Student: How does a binder cover a surface where greasy side chains and exposed backbone lie among both acidic and basic groups? That is the problem at this site on a secreted protein/lipoprotein from Streptomyces.

The target sequence is: MAKSEAVATYEQYWEEMERLYADSHNNGTGLKQFAAGAALAGAKADSKAMHDKGNLITGTVAVGTPTVTKVDIDRRIPNVMISSCLDITNWKVVESGTKKALPLPKDRLTKYVVVSTVERWPEGWRVIKDEPQGTKC

The starting binder, a nanobody, is: EVQLVESGGGVVQPGRSLRLSCAASGFLIGVYYMHWVRQAPGKGLEWIGNIGIFELTDYNPSLKSLVTISRDDSTNTLYLQMNSLRAEDTAIYYCARSFYGDSELDYWGKGTLVTVSS

The two are predicted to dock like this:
Amino acid sequence: MAKSEAVATYEQYWEEMERLYADSHNNGTGLKQFAAGAALAGAKADSKAMHDKGNLITGTVAVGTPTVTKVDIDRRIPNVMISSCLDITNWKVVESGTKKALPLPKDRLTKYVVVSTVERWPEGWRVIKDEPQGTKC
Amino acid sequence: EVQLVESGGGVVQPGRSLRLSCAASGFLIGVYYMHWVRQAPGKGLEWIGNIGIFELTDYNPSLKSLVTISRDDSTNTLYLQMNSLRAEDTAIYYCARSFYGDSELDYWGKGTLVTVSS
């Protein structure tokens, strides 16, 4: 139950990440339901920087096989670590005014392992940090 | 372990161009924000710019017209192209890494010295 709830939160977090990056008027209200800490602050700042330059990131992110790899219950705020293969192949940059897709390098890195820390708050789970690993998947 | 090694520094004449390299090992540069920062003699650190996961760049506005940041994911190498060099561009140039575009720089190279001098 706790592991499945944390994984569901992590998946909802990526759905909200997609919405945040795709809409320059999104201020992170939806993401805030599933994220906090460095994850929330970093995503809001990064998306704003892209939007301020006239770029949107549109499409989808595939979150492959999220797996709880660590449970830490000896903390005041319990957490888990989730490992997943993030696939951003279909997550693309467009110019917001023209909706024209920017060409991306053919050999760009599109699939990689991410380890995420997800905390159990009274109001529900929150992704607090994402850490890309040095591993392709 | 994470390593960043800058190269390409040296003495150049004013008005010339120079390309610096930063070889990264222990991680894939394509999943981080990679930054260039410089420090002129007796001065504080000055951020030059960064490049993110979509190869989108952001620059210090005062340097935007003079520099270009790029990377090659296949060689895991970051580049800084500098044009129309001036004496005030004399500095140690560092590459550095962060998870997010405006978060702490967690690993730094040792730097490469660029001296712009007649």

Tutor: It has to bury nonpolar surface without stranding polar groups away from water or a partner. Every structure and binding outcome here comes from prediction, with nothing measured. Residues are numbered sequentially along each chain, not by an antibody scheme.

Student: Is the Y33T mutant a better binder than the starting sequence?

Tutor: No, it is predicted to be poorer. Tyr33 in the binder's CDR1 rests against Asp46 on a target helix. Threonine may be too short to do that, but it cannot be placed reliably in the model, so the explanation is tentative. The start remains the parent sequence.

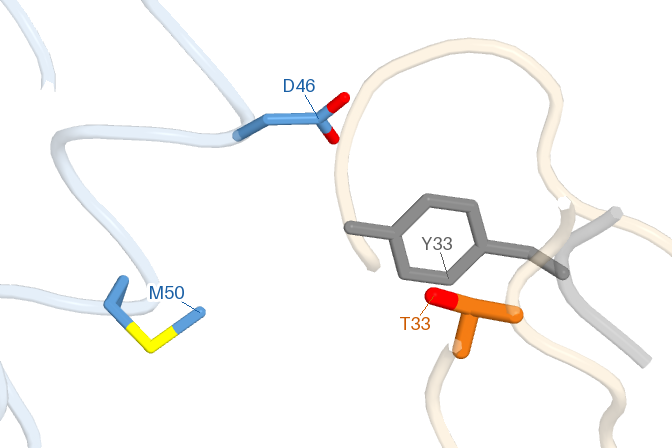
Y33T near target Asp46 and Met50, with the old side chain in gray, the new one in orange and target residues in blue. These views use one predicted model apiece and draw its polar contacts as dashes; the discussion ignores those that don't recur across predictions.

Student: Would you expect F99R to destabilise the complex?

Tutor: No, the complex is likely stabilised by a large margin. In CDR3, Phe99 lies against target Glu131 and Pro132. Arg99 keeps the proline contact, forms a salt bridge with target Asp130 and hydrogen-bonds to its backbone. A long, positive side chain seems well matched to this acidic strand. CDR2 also adjusts, with Ile53 meeting target Ile88 and Leu56 leaving target Met50 and Val93. This mutant becomes the parent sequence.

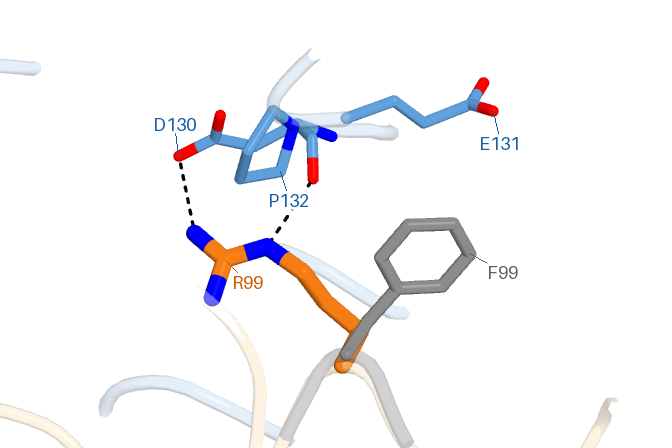
F99R beside target Asp130, Glu131 and Pro132.

Student: How would you tag R99L: better, worse or a tie?

Tutor: Worse, by prediction. Leu99 lies along the target from Lys129 to Pro132, but its hydrocarbon side chain makes neither the salt bridge nor the hydrogen bond. Binder Tyr100 picks up a bond to the backbone of target Asp130, apparently without making up the loss.

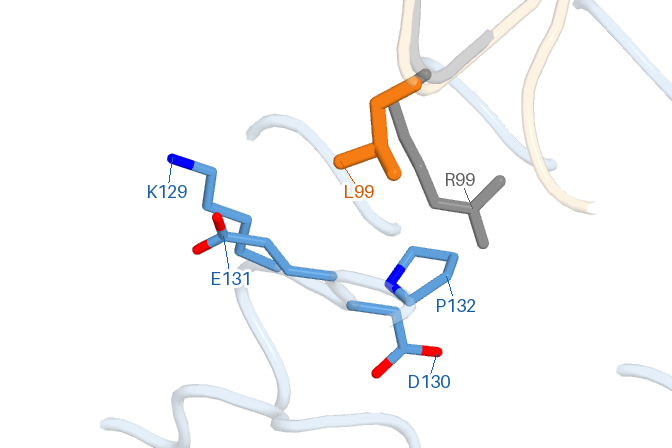
R99L along the target stretch from Lys129 to Pro132.

Student: Does G30R make a better binder than the parent sequence?

Tutor: No, predicted binding is far poorer. Gly30 in CDR1 has no consistent partner on the target. Arg30 reaches target Leu109 and bonds to its backbone, but brings its positive charge close to target Arg108, while binder Val31 loses touch with that leucine. Repulsion and crowding plausibly outweigh the new bond.

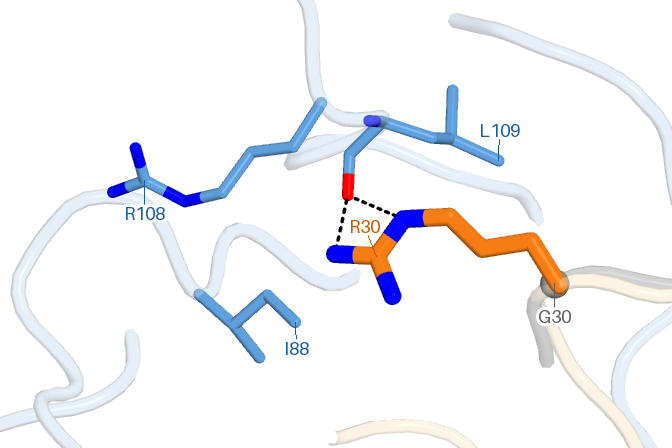
G30R with target Ile88, Arg108 and Leu109.

Student: Should V31I destabilise the complex?

Tutor: Yes, that is the expectation. In CDR1, Val31 and Ile31 both touch target Leu109, Tyr112 and Pro132, so the contacts don't explain the drop. Perhaps there is little room for the added carbon.

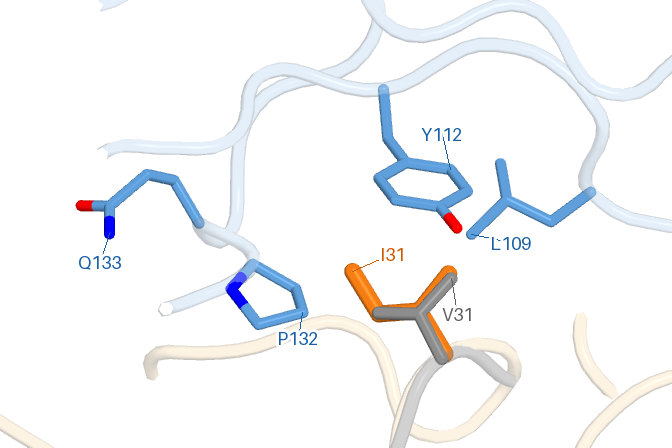
V31I among target Leu109, Tyr112 and Pro132.

Student: Better, worse or tie for Y100E?

Tutor: Far worse in the predictions. Tyr100 in CDR3 spans Ala38, Gly42 and Asp46 of the target helix, where small residues leave a flat surface suited to a ring. Glu100 retains only the glycine contact and probably brings an unwelcome negative charge toward target Asp46. Binder Tyr32 also loses its hydrogen bond to the backbone of target Pro132.

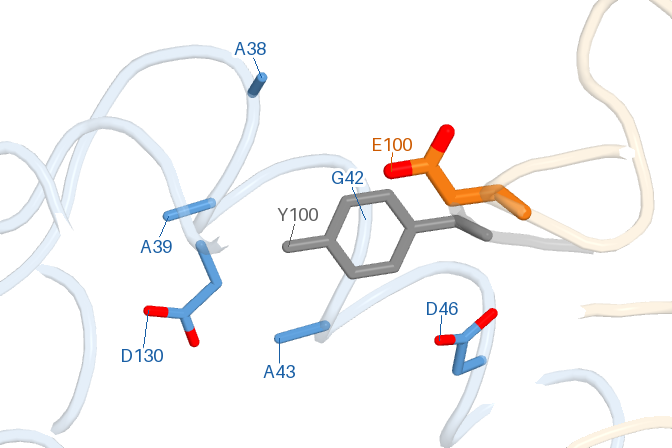
Y100E facing target Ala38, Gly42 and Asp46.

Student: Is the Y100G version a better binder than the parent sequence?

Tutor: No, it is modelled as a much poorer one. With no side chain, Gly100 gives up target Ala38 and Gly42 and only grazes Asp46. Since this replacement adds no charge, losing the ring's coverage of the helix looks costly in itself, though a looser loop could contribute.

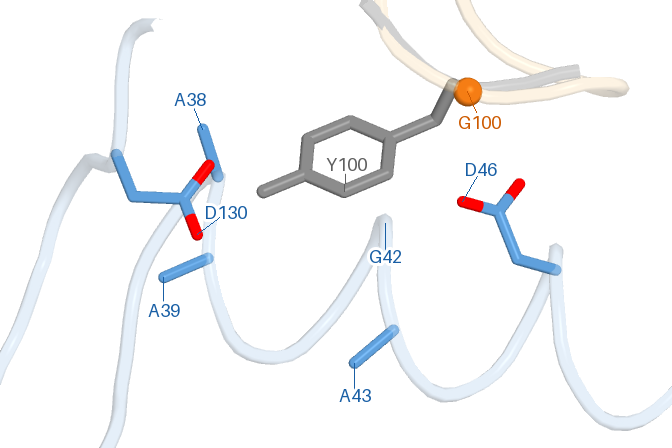
Y100G opposite target Ala38, Gly42 and Asp46.

Student: Would R99I leave the complex less stable?

Tutor: Yes, it is predicted to. Ile99 sits against target Glu131 and Pro132 and loses arginine's polar links to Asp130. As with leucine, nonpolar contact seems only a partial substitute, even with binder Tyr100 bonding to that aspartate's backbone.

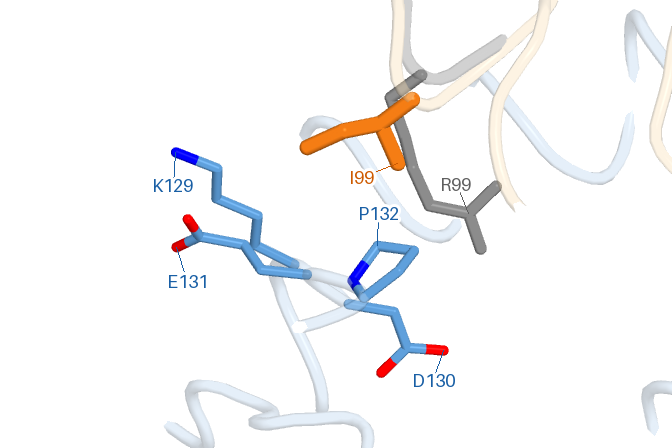
R99I beside target Lys129, Asp130, Glu131 and Pro132.

Student: Which tag fits R99T: better, worse or tie?

Tutor: Worse, by a wide computed margin. Thr99 only brushes target Asp130 and Pro132. It is polar, but short and uncharged, so it appears to sacrifice both the salt bridge and the packing that leucine or isoleucine can offer.

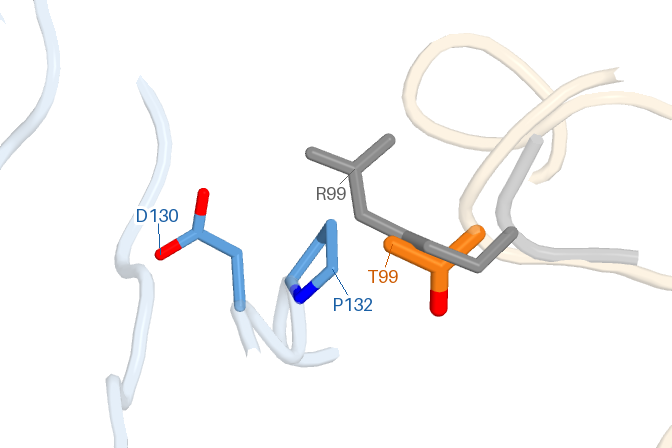
R99T near target Asp130 and Pro132.

Student: Does the R99Y mutant bind better than the parent sequence?

Tutor: No, it is expected to bind far less well. Tyr99 meets target Glu131 and Pro132, as the original phenylalanine does, and its hydroxyl replaces none of the links to Asp130. Bulk alone does not seem to serve here, and a rigid ring may fit less easily than an aliphatic chain.

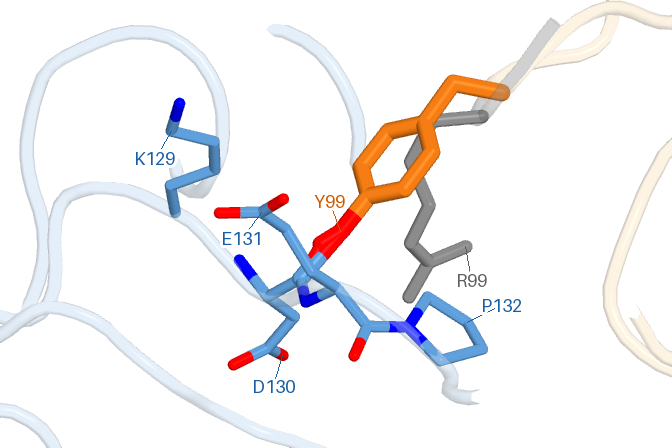
R99Y alongside target Asp130, Glu131 and Pro132.

Student: Do you expect R99H to destabilise the complex?

Tutor: Yes, it is likely destabilised a great deal. His99 makes only glancing contact with target Asp130, Glu131 and Pro132. Although often grouped with the basic residues, histidine is mostly uncharged at neutral pH and lacks arginine's reach. The parent sequence keeps Arg99.

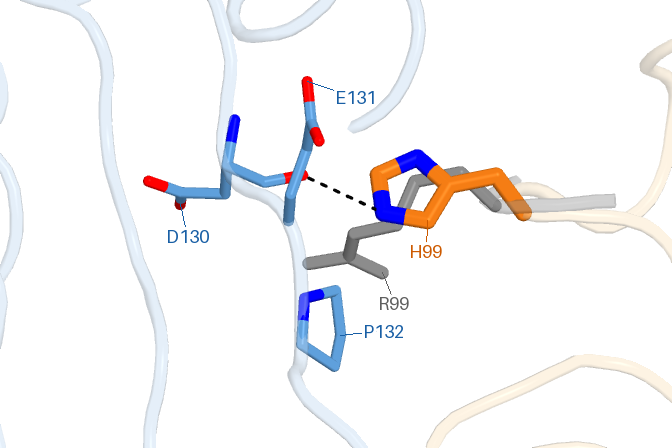
R99H with target Asp130, Glu131 and Pro132.

Student: Is F54L better, worse or a tie?

Tutor: Better, according to the prediction. Phe54 in CDR2 occupies a hydrophobic target patch of Ile57, Trp91, Val93 and Leu104, and also touches Ile88 and Arg108. Leu54 keeps the patch and lets those last residues go, while binder Leu56 gains target Met50, Asn55 and Val93. The smaller side chain may let the whole loop settle more comfortably. F54L joins F99R in the parent sequence.

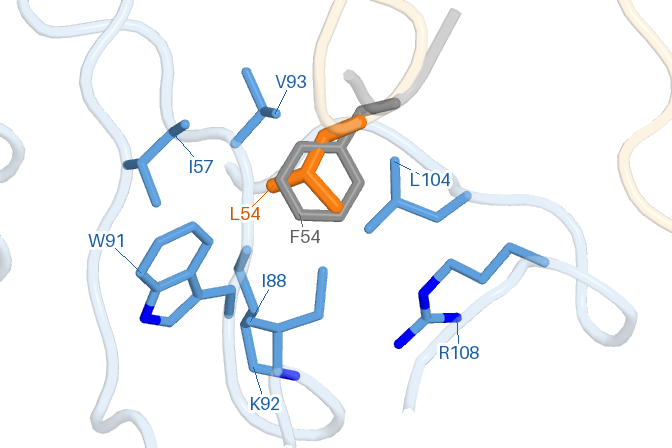
F54L amid target Ile57, Ile88, Trp91, Val93, Leu104 and Arg108.

Student: Is the V31L mutant a better binder than that parent sequence?

Tutor: No, its predicted binding is poorer. Leu31 has the same target partners as valine: Leu109, Tyr112 and Pro132. Elsewhere, binder Leu28 loses target Thr135, and framework Asp73 loses its bond to the backbone of target Leu109. Together with the isoleucine result, this suggests that extra bulk is hard to accommodate.

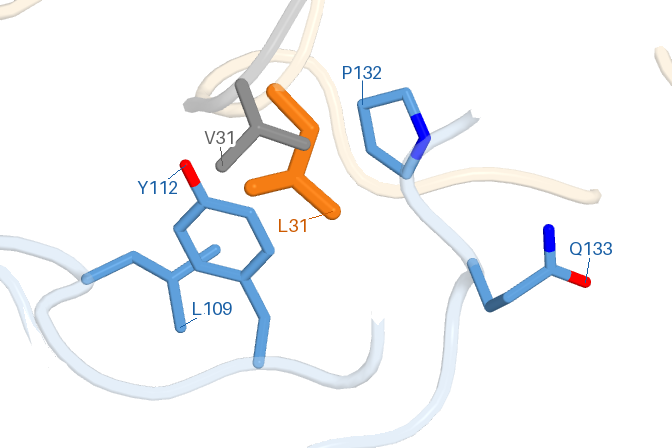
V31L among target Leu109, Tyr112 and Pro132.

Student: Would V31A destabilise the complex?

Tutor: No, the complex is predicted to gain stability. Ala31 still touches target Tyr112 and Pro132 but no longer Leu109, and binder Ile53 gains contact with target Ile57. Alanine ranks above valine, and valine above isoleucine and leucine, which points to a tight space where a methyl group is enough. V31A is carried into the parent sequence.

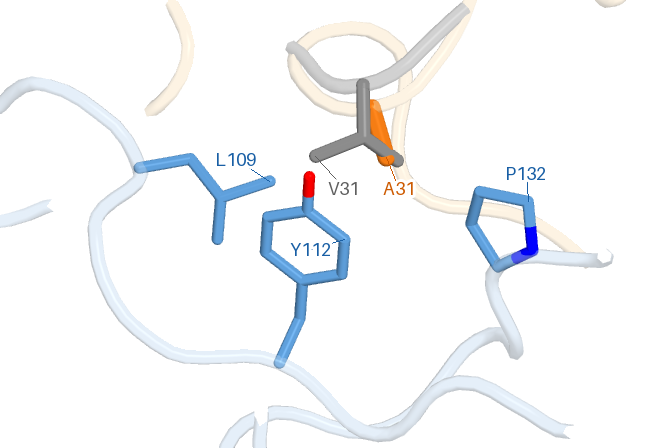
V31A next to target Leu109, Tyr112 and Pro132.

Student: How does E55M rate: better, worse or tie?

Tutor: A predicted tie. In CDR2, Met55 leans on target Pro105 just as Glu55 does, and the glutamate has no salt bridge to lose. A new hydrogen bond from the backbone of binder Thr57 to target Lys53 brings no clear net benefit, so Glu55 stays.

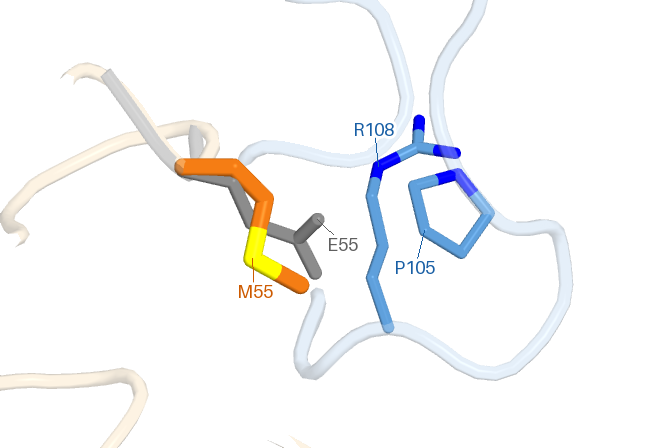
E55M near target Pro105 and Arg108.

Student: Does G30L give a better binder than the parent sequence?

Tutor: No, a poorer one in the model. In this parent sequence, Gly30 just skims target Leu109. Leu30 presses against target Leu109 and Tyr112, but binder Leu28 loses target Thr135 and binder Asp73 loses target Arg108. Arginine and leucine both add local contacts and both rank lower, so the loop may need glycine's small size or backbone freedom.

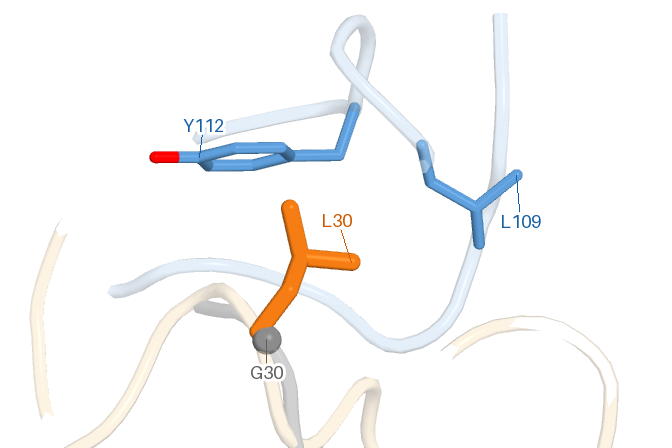
G30L beside target Leu109 and Tyr112.

Student: Would you expect a less stable complex with E55G?

Tutor: No, computed stability stays about the same. Gly55 gives up the contact with target Pro105, while binder Ile53 gains target Tyr21 and the backbone of binder Thr57 bonds to target Lys53. With methionine and glycine both tolerated, this side chain probably contributes little. The parent sequence is unchanged.

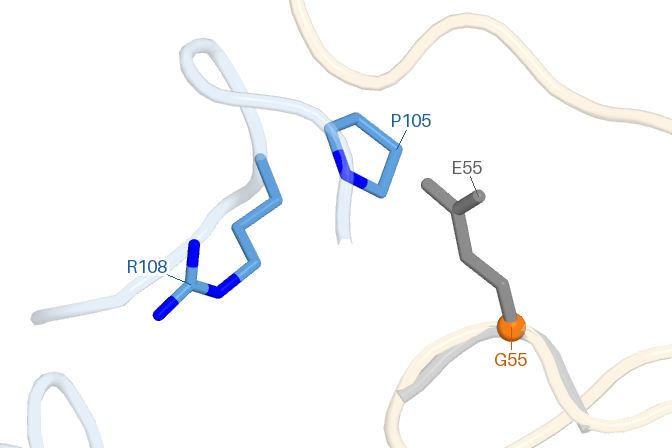
E55G with target Pro105 and Arg108.

Student: And the tag for Y100T: better, worse or tie?

Tutor: The prediction is worse. Thr100 touches target Gly42 but falls short of Ala38 and Asp46. Like glutamate and glycine, it covers less of the helix than tyrosine does, which probably accounts for the drop.

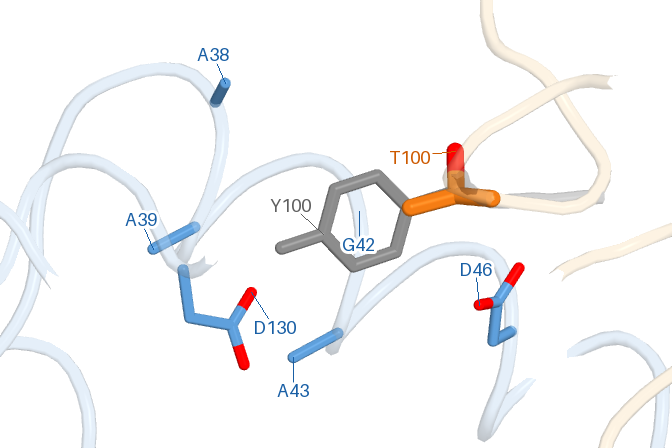
Y100T facing target Ala38, Gly42 and Asp46.

Student: Which design ranks highest overall?

Tutor: The F99R/F54L/V31A mutant, which is predicted to bind far better than the start and has a confidently modelled interface.

Its sequence is: EVQLVESGGGVVQPGRSLRLSCAASGFLIGAYYMHWVRQAPGKGLEWIGNIGILELTDYNPSLKSLVTISRDDSTNTLYLQMNSLRAEDTAIYYCARSRYGDSELDYWGKGTLVTVSS

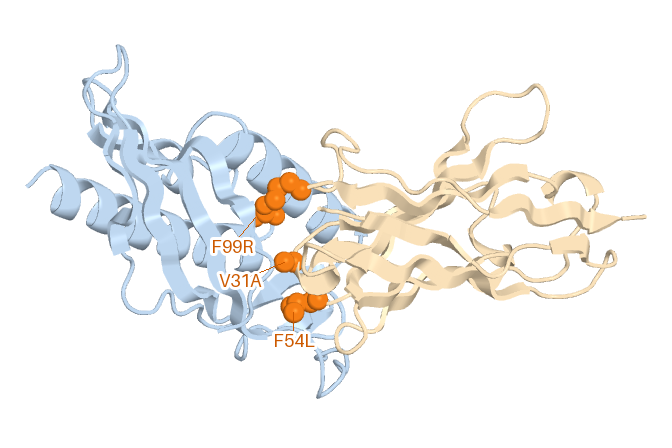
The whole final complex, with the target in pale blue, the binder in pale orange and the F99R/F54L/V31A side chains as orange spheres.

Student: What does this target want from a binder?

Tutor: In CDR3, the predictions favor arginine at 99, long and positive enough to pair with target Asp130 and bond to its backbone. Beside it they favor tyrosine at 100, lying across the target helix, while the backbone of binder Gly101 bonds to target Asp46.

In CDR2 they favor leucine over phenylalanine at 54, against target Ile57, Trp91, Val93 and Leu104, with binder Ile53 and Leu56 extending the nonpolar contact. Position 55 is tolerant. Binder Asp58 pairs with target Lys53, though no replacement tests its worth.

In CDR1 they favor small residues, glycine at 30 and alanine at 31, near target Leu109, Tyr112 and Pro132. Binder Tyr33, which meets target Asp46, ranks above threonine, and the untested Tyr32 bonds to the backbone of target Pro132.

They count against uncharged replacements at binder position 99, especially rings or threonine, against losing the ring at 100, and against added bulk at 30 or 31, above all a positive charge beside target Arg108.